The binder covered a stretch of helical surface on a bacterial ferritin, an iron-storage protein. Exposed isoleucine, methionine, tryptophan and valine side chains lay there among polar residues, with lysine, arginine and acidic groups nearby. Every structure and outcome here reflects a computer's prediction of the interface, and none came from an experiment.

The target sequence was: MLSERLLRAMNEQVAKEWYSAGLYKAMEAYCQQEEFPGFANWFKVQAQEELVHGEKFFRFISSVGDRAWVLGITEPRNDYSSLLEMAEYGLSHEKVVTASINNLMDIARQDNNHAAQIMLQWFITEQVEEESSFSLLVRKLKLVEGDGKGLLALDQELGARVFTPPAGFIV

The starting minibinder, 63 residues long, was: MSPEEIIEKVEKLTDEQLERFFYLADINTDTSKAAESMGDEEAEGAWDYEDWLWDQQMEILNQ

The binder had three helices. The first lay against the target's A115, I118, M119 and W122, the second ran from around H114 past R109 to N102 and A99, and the third reached from K95 and R139 across V128 to W122. At each step, a script made one or more substitutions in the parent sequence, meaning the best design up to that point. Substitutions always refer to the binder.

The first step was V10S, in the first helix, where the valine had rested against the target's I118. The predicted outcome for engagement of the target was a large loss. Serine only grazed target A115 and I118, and the binder's N-terminus shifted: M1 lost its backbone hydrogen bond to target W122, while P3 left M119 and W122 for the target's K56, R59 and F60. A small polar side chain probably could not supply the nonpolar packing that kept this helix seated.

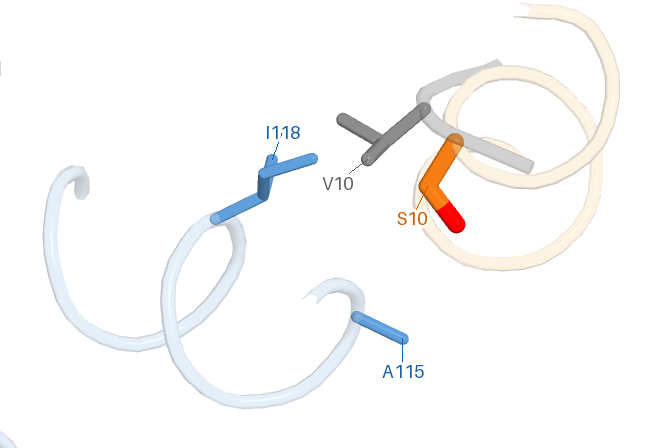
V10S is shown beside target A115 and I118, with the old side chain in gray, the new one in orange and the target's residues in blue. Dashes in these pictures mark polar contacts in a single prediction; a bond that most other predictions lack is treated as absent in the text.

Next came L18K and A25L in the second helix, with W47H in the third. L18 had touched the target's H114, A25 had just reached its Q121, and W47 had spread over its V128, E131, S132 and S135. After these substitutions, the binder was expected to bind far more loosely. It could not be placed on the target with confidence, so there were no reliable contacts from which to assign blame.

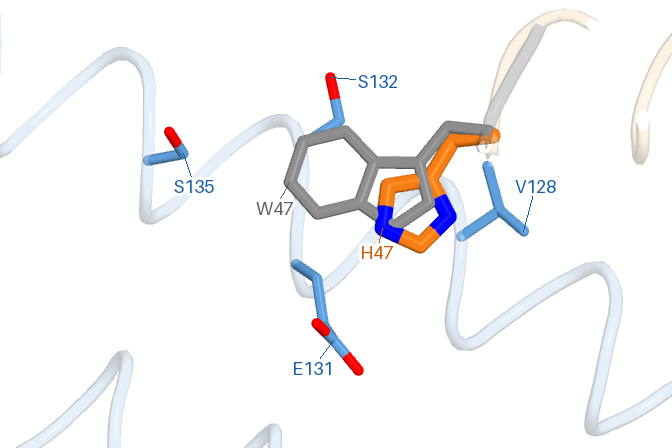
W47H is overlaid on the parent's pose near target V128, E131, S132 and S135.

S32A removed a second-helix hydroxyl that had formed a hydrogen bond with the target's N102. The binder carrying it fell far short of the parent sequence in predicted binding. Alanine merely brushed target I124, and although binder T29 gained a contact with R109, the binder's L18, T29 and W47 lost their packing on target H114, I124 and E131, respectively. The hydrogen bond may have helped align the surrounding interface.

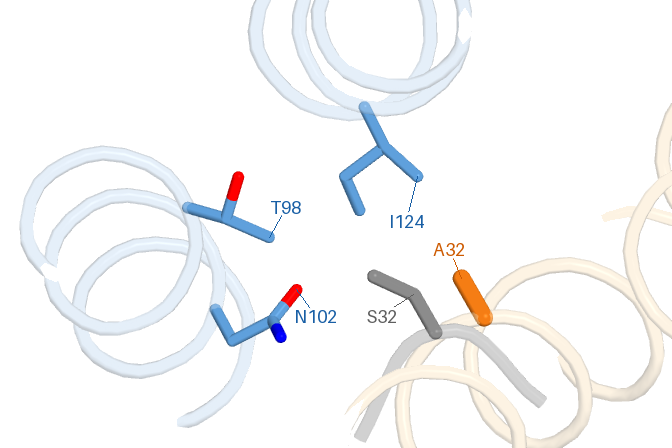
S32A is shown with target T98, N102 and I124.

The following step paired A25L with W47H, replacing the alanine near target Q121 and the tryptophan over the target's V128 patch. The computed result was a large loss, with no dependable binding position. L18K was therefore not needed for a loss of this kind. Leucine might have crowded the space near Q121, but this step could not separate its effect from that of histidine.

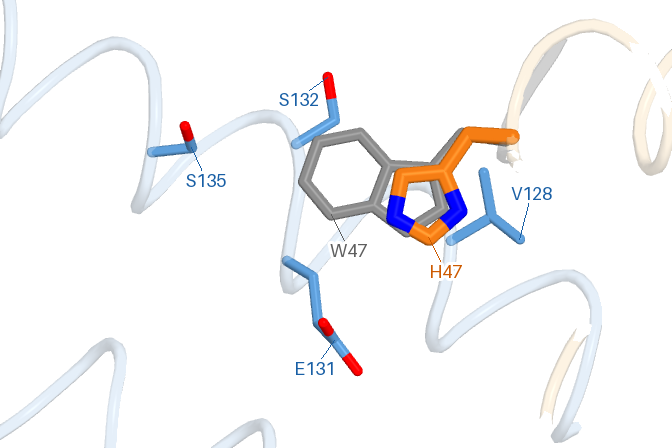
W47H, from the variant also carrying A25L, is overlaid on the parent's pose by target V128, E131, S132 and S135.

D26Q changed a second-helix aspartate that had packed against the target's R109 and formed a salt bridge with it. Afterward, the binder was predicted to hold much more weakly, and its placement was uncertain. Glutamine can form hydrogen bonds but carries no charge, so the lost attraction to arginine was a plausible cause.

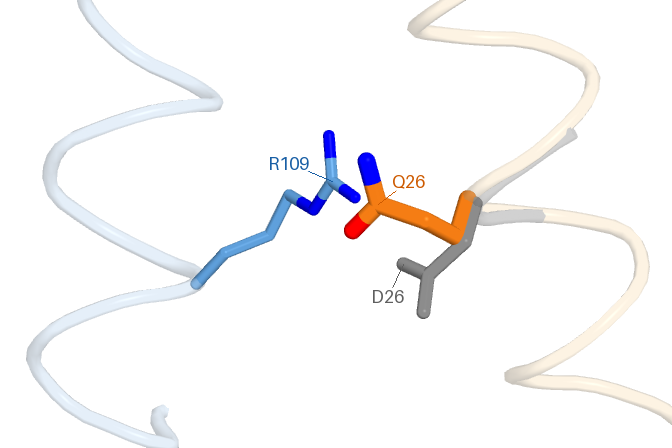
D26Q is overlaid on the parent's pose beside target R109.

M1E, P3Y and D26E were then made together. The backbone of M1, in the terminal loop, had bonded to target W122, P3 had sat on target M119 and W122, and D26 had paired with target R109. This variant greatly underperformed the parent sequence in modelled binding and had no trustworthy placement. Glutamate preserved the charge at position 26, so its extra length, the altered N-terminus or both could have been responsible.

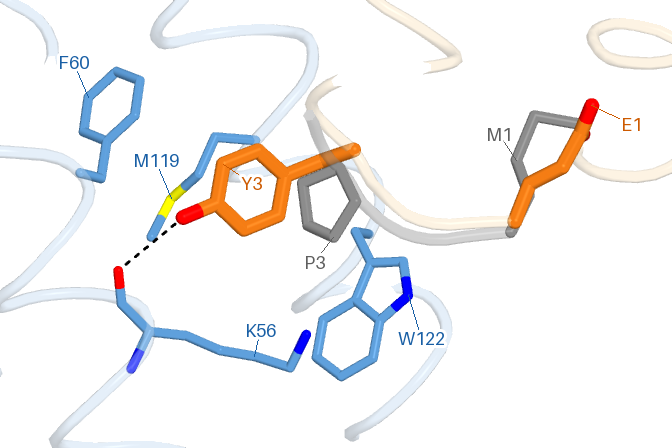
P3Y and M1E are shown with target K56, F60, M119 and W122.

D30M replaced the other second-helix aspartate that had formed a salt bridge with target R109. Its predicted effect on engagement was a large loss, and no convincing complex emerged. Methionine offers an arginine no countercharge. Together with D26Q, this suggested that R109 was best served by both aspartates, about a helical turn apart.

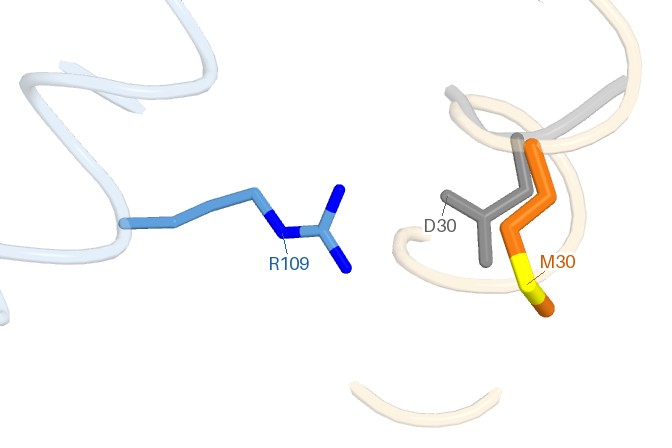
D30M is overlaid on the parent's pose beside target R109.

The next step combined W47H and E50Q in the third helix, where W47 had covered target V128, E131, S132 and S135, and E50 had leaned on V128. After these substitutions, the binder was predicted to bind far more tightly, and both entered the parent sequence. H47 kept to V128 and E131, while Q50 still touched V128, so the contacts alone did not explain the gain. Removing a negative charge near the target's E129 and E131 may have eased repulsion, though neither substitution was tested alone. Histidine at position 47 was evidently acceptable in this company, which turned suspicion for the earlier losses toward A25L.

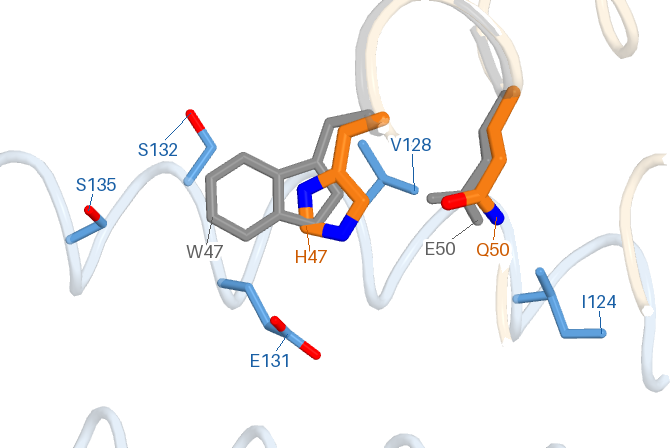
W47H and E50Q are shown with target I124, V128, E131, S132 and S135.

I6K and D40W followed. In the first helix, I6 had packed against target I118, and in the third, D40 had made a salt bridge with target K95. The binder carrying both trailed the parent sequence badly in predicted binding and could not be positioned reliably. Putting a charge against a nonpolar patch and removing an ion pair were each potentially costly.

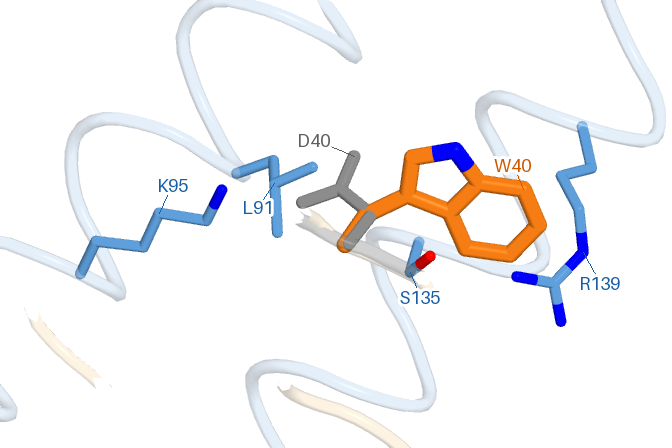
D40W is overlaid on the parent's pose near target L91, K95, S135 and R139.

N28P altered the middle of the second helix, where asparagine had rested on target Q121. The modelled outcome was a large loss of engagement, with the binding position left unresolved. Proline lacks the backbone amide hydrogen that a helix uses for hydrogen bonding, so it probably distorted the segment presenting the binder's D26, T29 and D30.

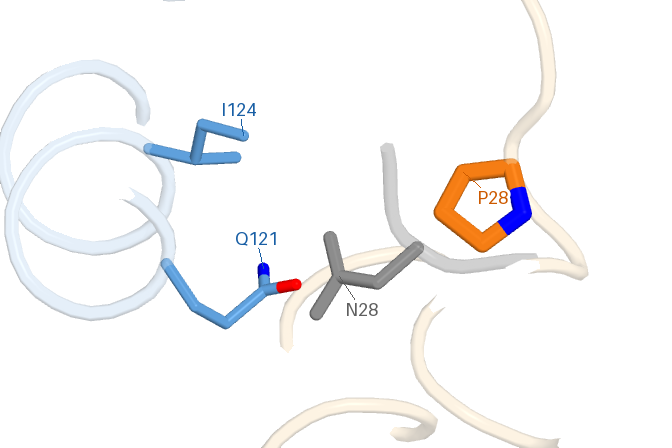
N28P is overlaid on the parent's pose by target Q121 and I124.

D40W was then made alone, replacing the aspartate paired with target K95. With it, the binder was expected to bind much more loosely. Tryptophan settled against target S135, and the binder's N28 and Q50 gained contacts with target T125, as did H47 with E129. Meanwhile, binder M1 lost its bond to target W122, and P3 came away from M119 and W122. The new contacts apparently did not repay the loss of the salt bridge and the N-terminal packing.

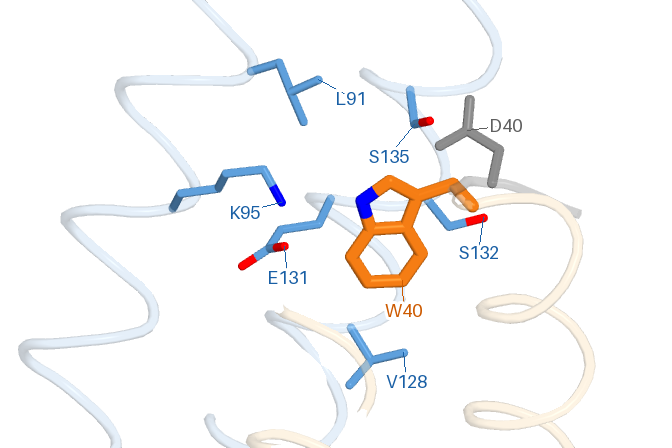
D40W is shown in the variant's pose with target L91, K95, V128, E131, S132 and S135.

E44D shortened a third-helix glutamate that had formed a salt bridge with target R139. This variant ranked far below the parent sequence in computed binding. Aspartate only skimmed target S132 and no longer paired with R139. The charge was unchanged, so the likely problem was reach: a single methylene group can decide whether two ions meet.

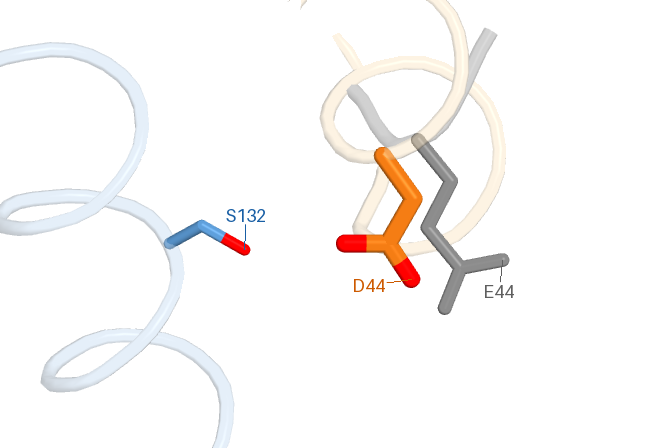
E44D is shown in the variant's pose beside target S132.

F22L and D30W came together in the second helix. F22 had nestled among target H114, Q117 and I118, and D30 had paired with target R109. The predicted consequence was a large loss, without a credible bound arrangement. Removing the aspartate echoed D30M, and leucine may also have covered less surface than the aromatic ring, but their effects could not be separated.

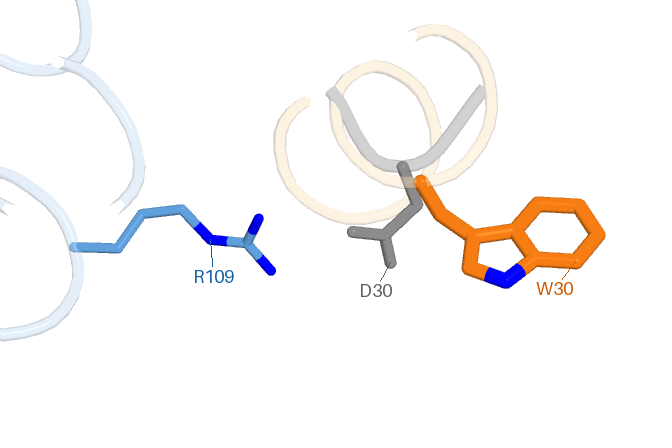
D30W is overlaid on the parent's pose beside target R109.

Another step joined A25L with H47R. A25 had lain just within reach of target Q121, and H47 had rested on target V128 and E131. After the pair, the binder was predicted to bind far more weakly. It adopted a different pose, in which neither new residue kept a consistent contact with the target. Either larger side chain might have been hard to accommodate in the original arrangement.

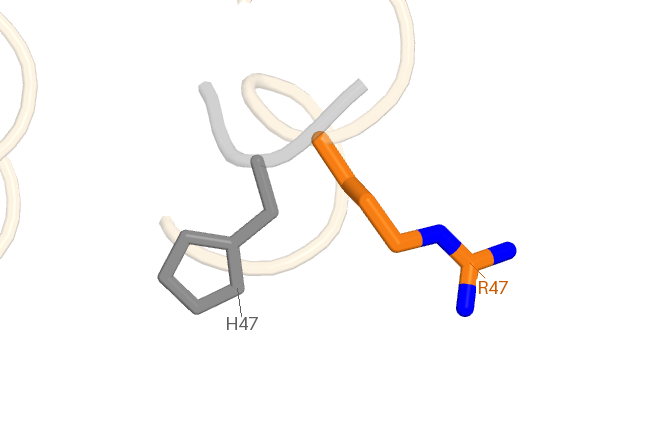
H47R is shown with the parent laid onto the variant's pose and no target residue near enough to draw.

N28H exchanged the second-helix asparagine that had touched target Q121 for histidine. The binder carrying it outperformed the parent sequence in predicted binding, and the substitution was carried forward. H28 packed against both Q121 and I124 of the target, and binder Q57 gained a hydrogen bond to Q121. In exchange, binder T29 lost its hydrogen bond to Q121 and its contact with I124, and Q50 left target V128. The compact ring probably added packing surface while staying polar enough to sit beside a glutamine.

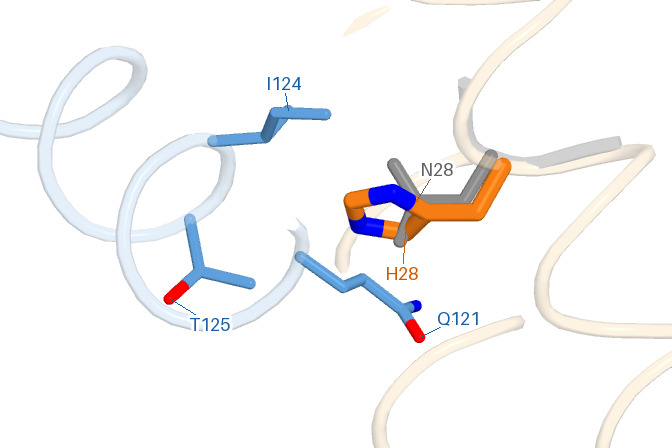
N28H is shown with target Q121, I124 and T125.

A25L was next combined with H28F, changing the alanine at the edge of target Q121 and the histidine lying on Q121 and I124. The computed outcome for engagement was a large loss, and the binder's position became uncertain. Two bulky nonpolar groups may have crowded the polar Q121. Every variant containing A25L had fared poorly, but since it never appeared alone, neither it nor phenylalanine could be singled out.

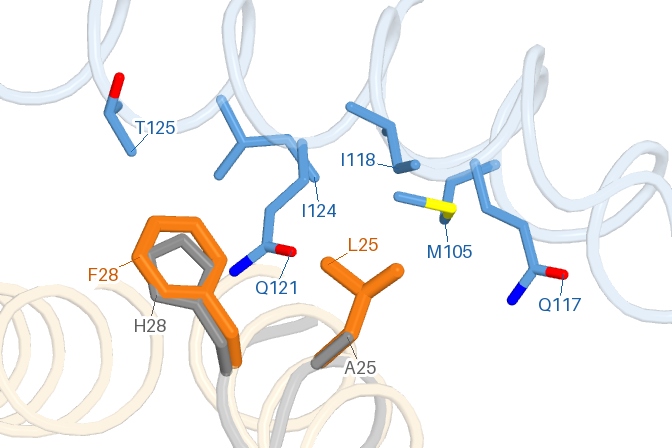
H28F and A25L are overlaid on the parent's pose among target M105, Q117, I118, Q121, I124 and T125.

L18K, Y23K and T29V were made together in the second helix. By then L18 only grazed target H114, Y23 had no lasting contact, and T29 lay against target M105 and R109. After these substitutions, the binder was expected to bind more tightly, and all three joined the parent sequence. V29 kept M105 and R109 and also reached target I124, while neither lysine engaged the target consistently. Valine has a methyl where threonine has a hydroxyl, which plausibly suited its methionine and isoleucine neighbours. The lysines might also have helped by tempering the binder's strong negative charge, so the credit belonged to the set.

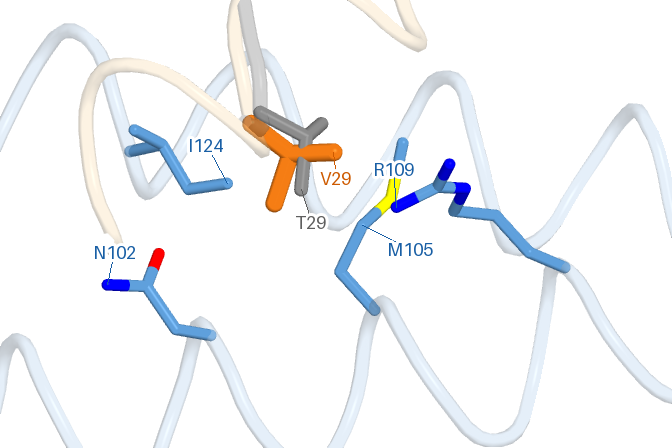
T29V is shown with target N102, M105, R109 and I124.

I6F, V10G and F22N changed residues in the first two helices that had converged on target I118, with F22 also touching H114 and Q117. This variant fell far behind the parent sequence in predicted binding, and no reliable placement was found. The nonpolar cluster was probably disrupted by some combination of added bulk at position 6, a missing side chain at 10 and a polar group at 22.

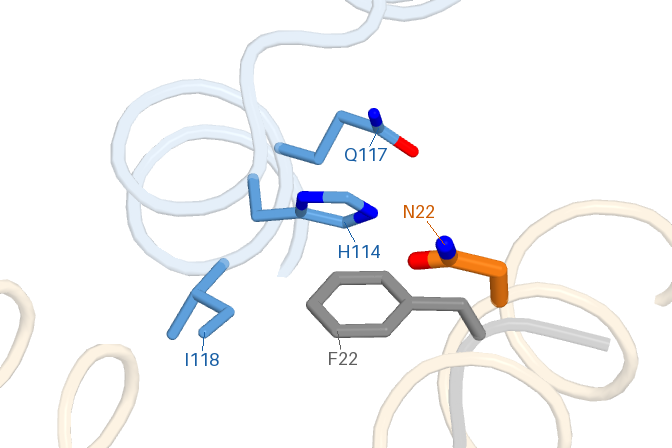
F22N is shown with target H114, Q117 and I118.

The best design overall carried L18K, Y23K, N28H, T29V, W47H and E50Q. Its predicted binding was far better than that of the starting design, and its interface was modelled with confidence.

Its sequence was: MSPEEIIEKVEKLTDEQKERFFKLADIHVDTSKAAESMGDEEAEGAHDYQDWLWDQQMEILNQ

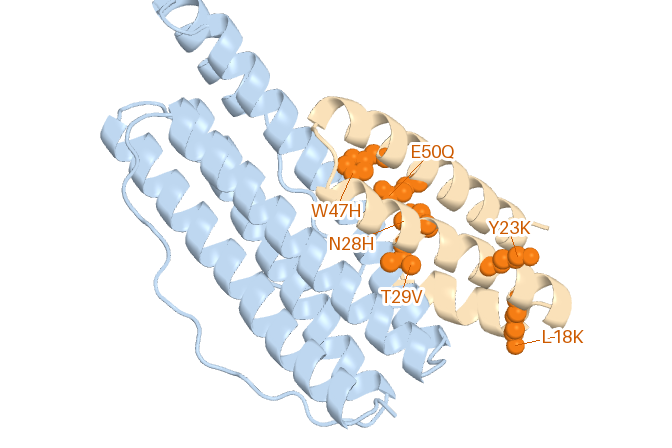
The whole final complex is shown with the target in pale blue, the binder in pale orange and the side chains that differ from the start as orange spheres.

Taken together, the predictions favored a binder that covered the target's I118 and its neighbours with nonpolar side chains at positions 6, 7, 10 and 22, with P3 and W54 resting against target W122. Near the centre, they favored histidine at 28 against target Q121 and I124. Valine at 29, histidine at 47 and neutral glutamine at 50 also belonged to favored designs, although each arrived with other substitutions. Around this packing, the predictions called for well-matched polar partners: aspartates at 26 and 30 for target R109, a serine hydroxyl at 32 for target N102, aspartate at 40 for target K95, and the full length of glutamate at 44 for target R139.

The predictions disfavored removing those charges or that hydroxyl, shortening the acid at 44, introducing polar groups into the cluster around target I118, and placing proline within the second helix. Less certainly, they favored keeping position 25 small beside the target's Q121.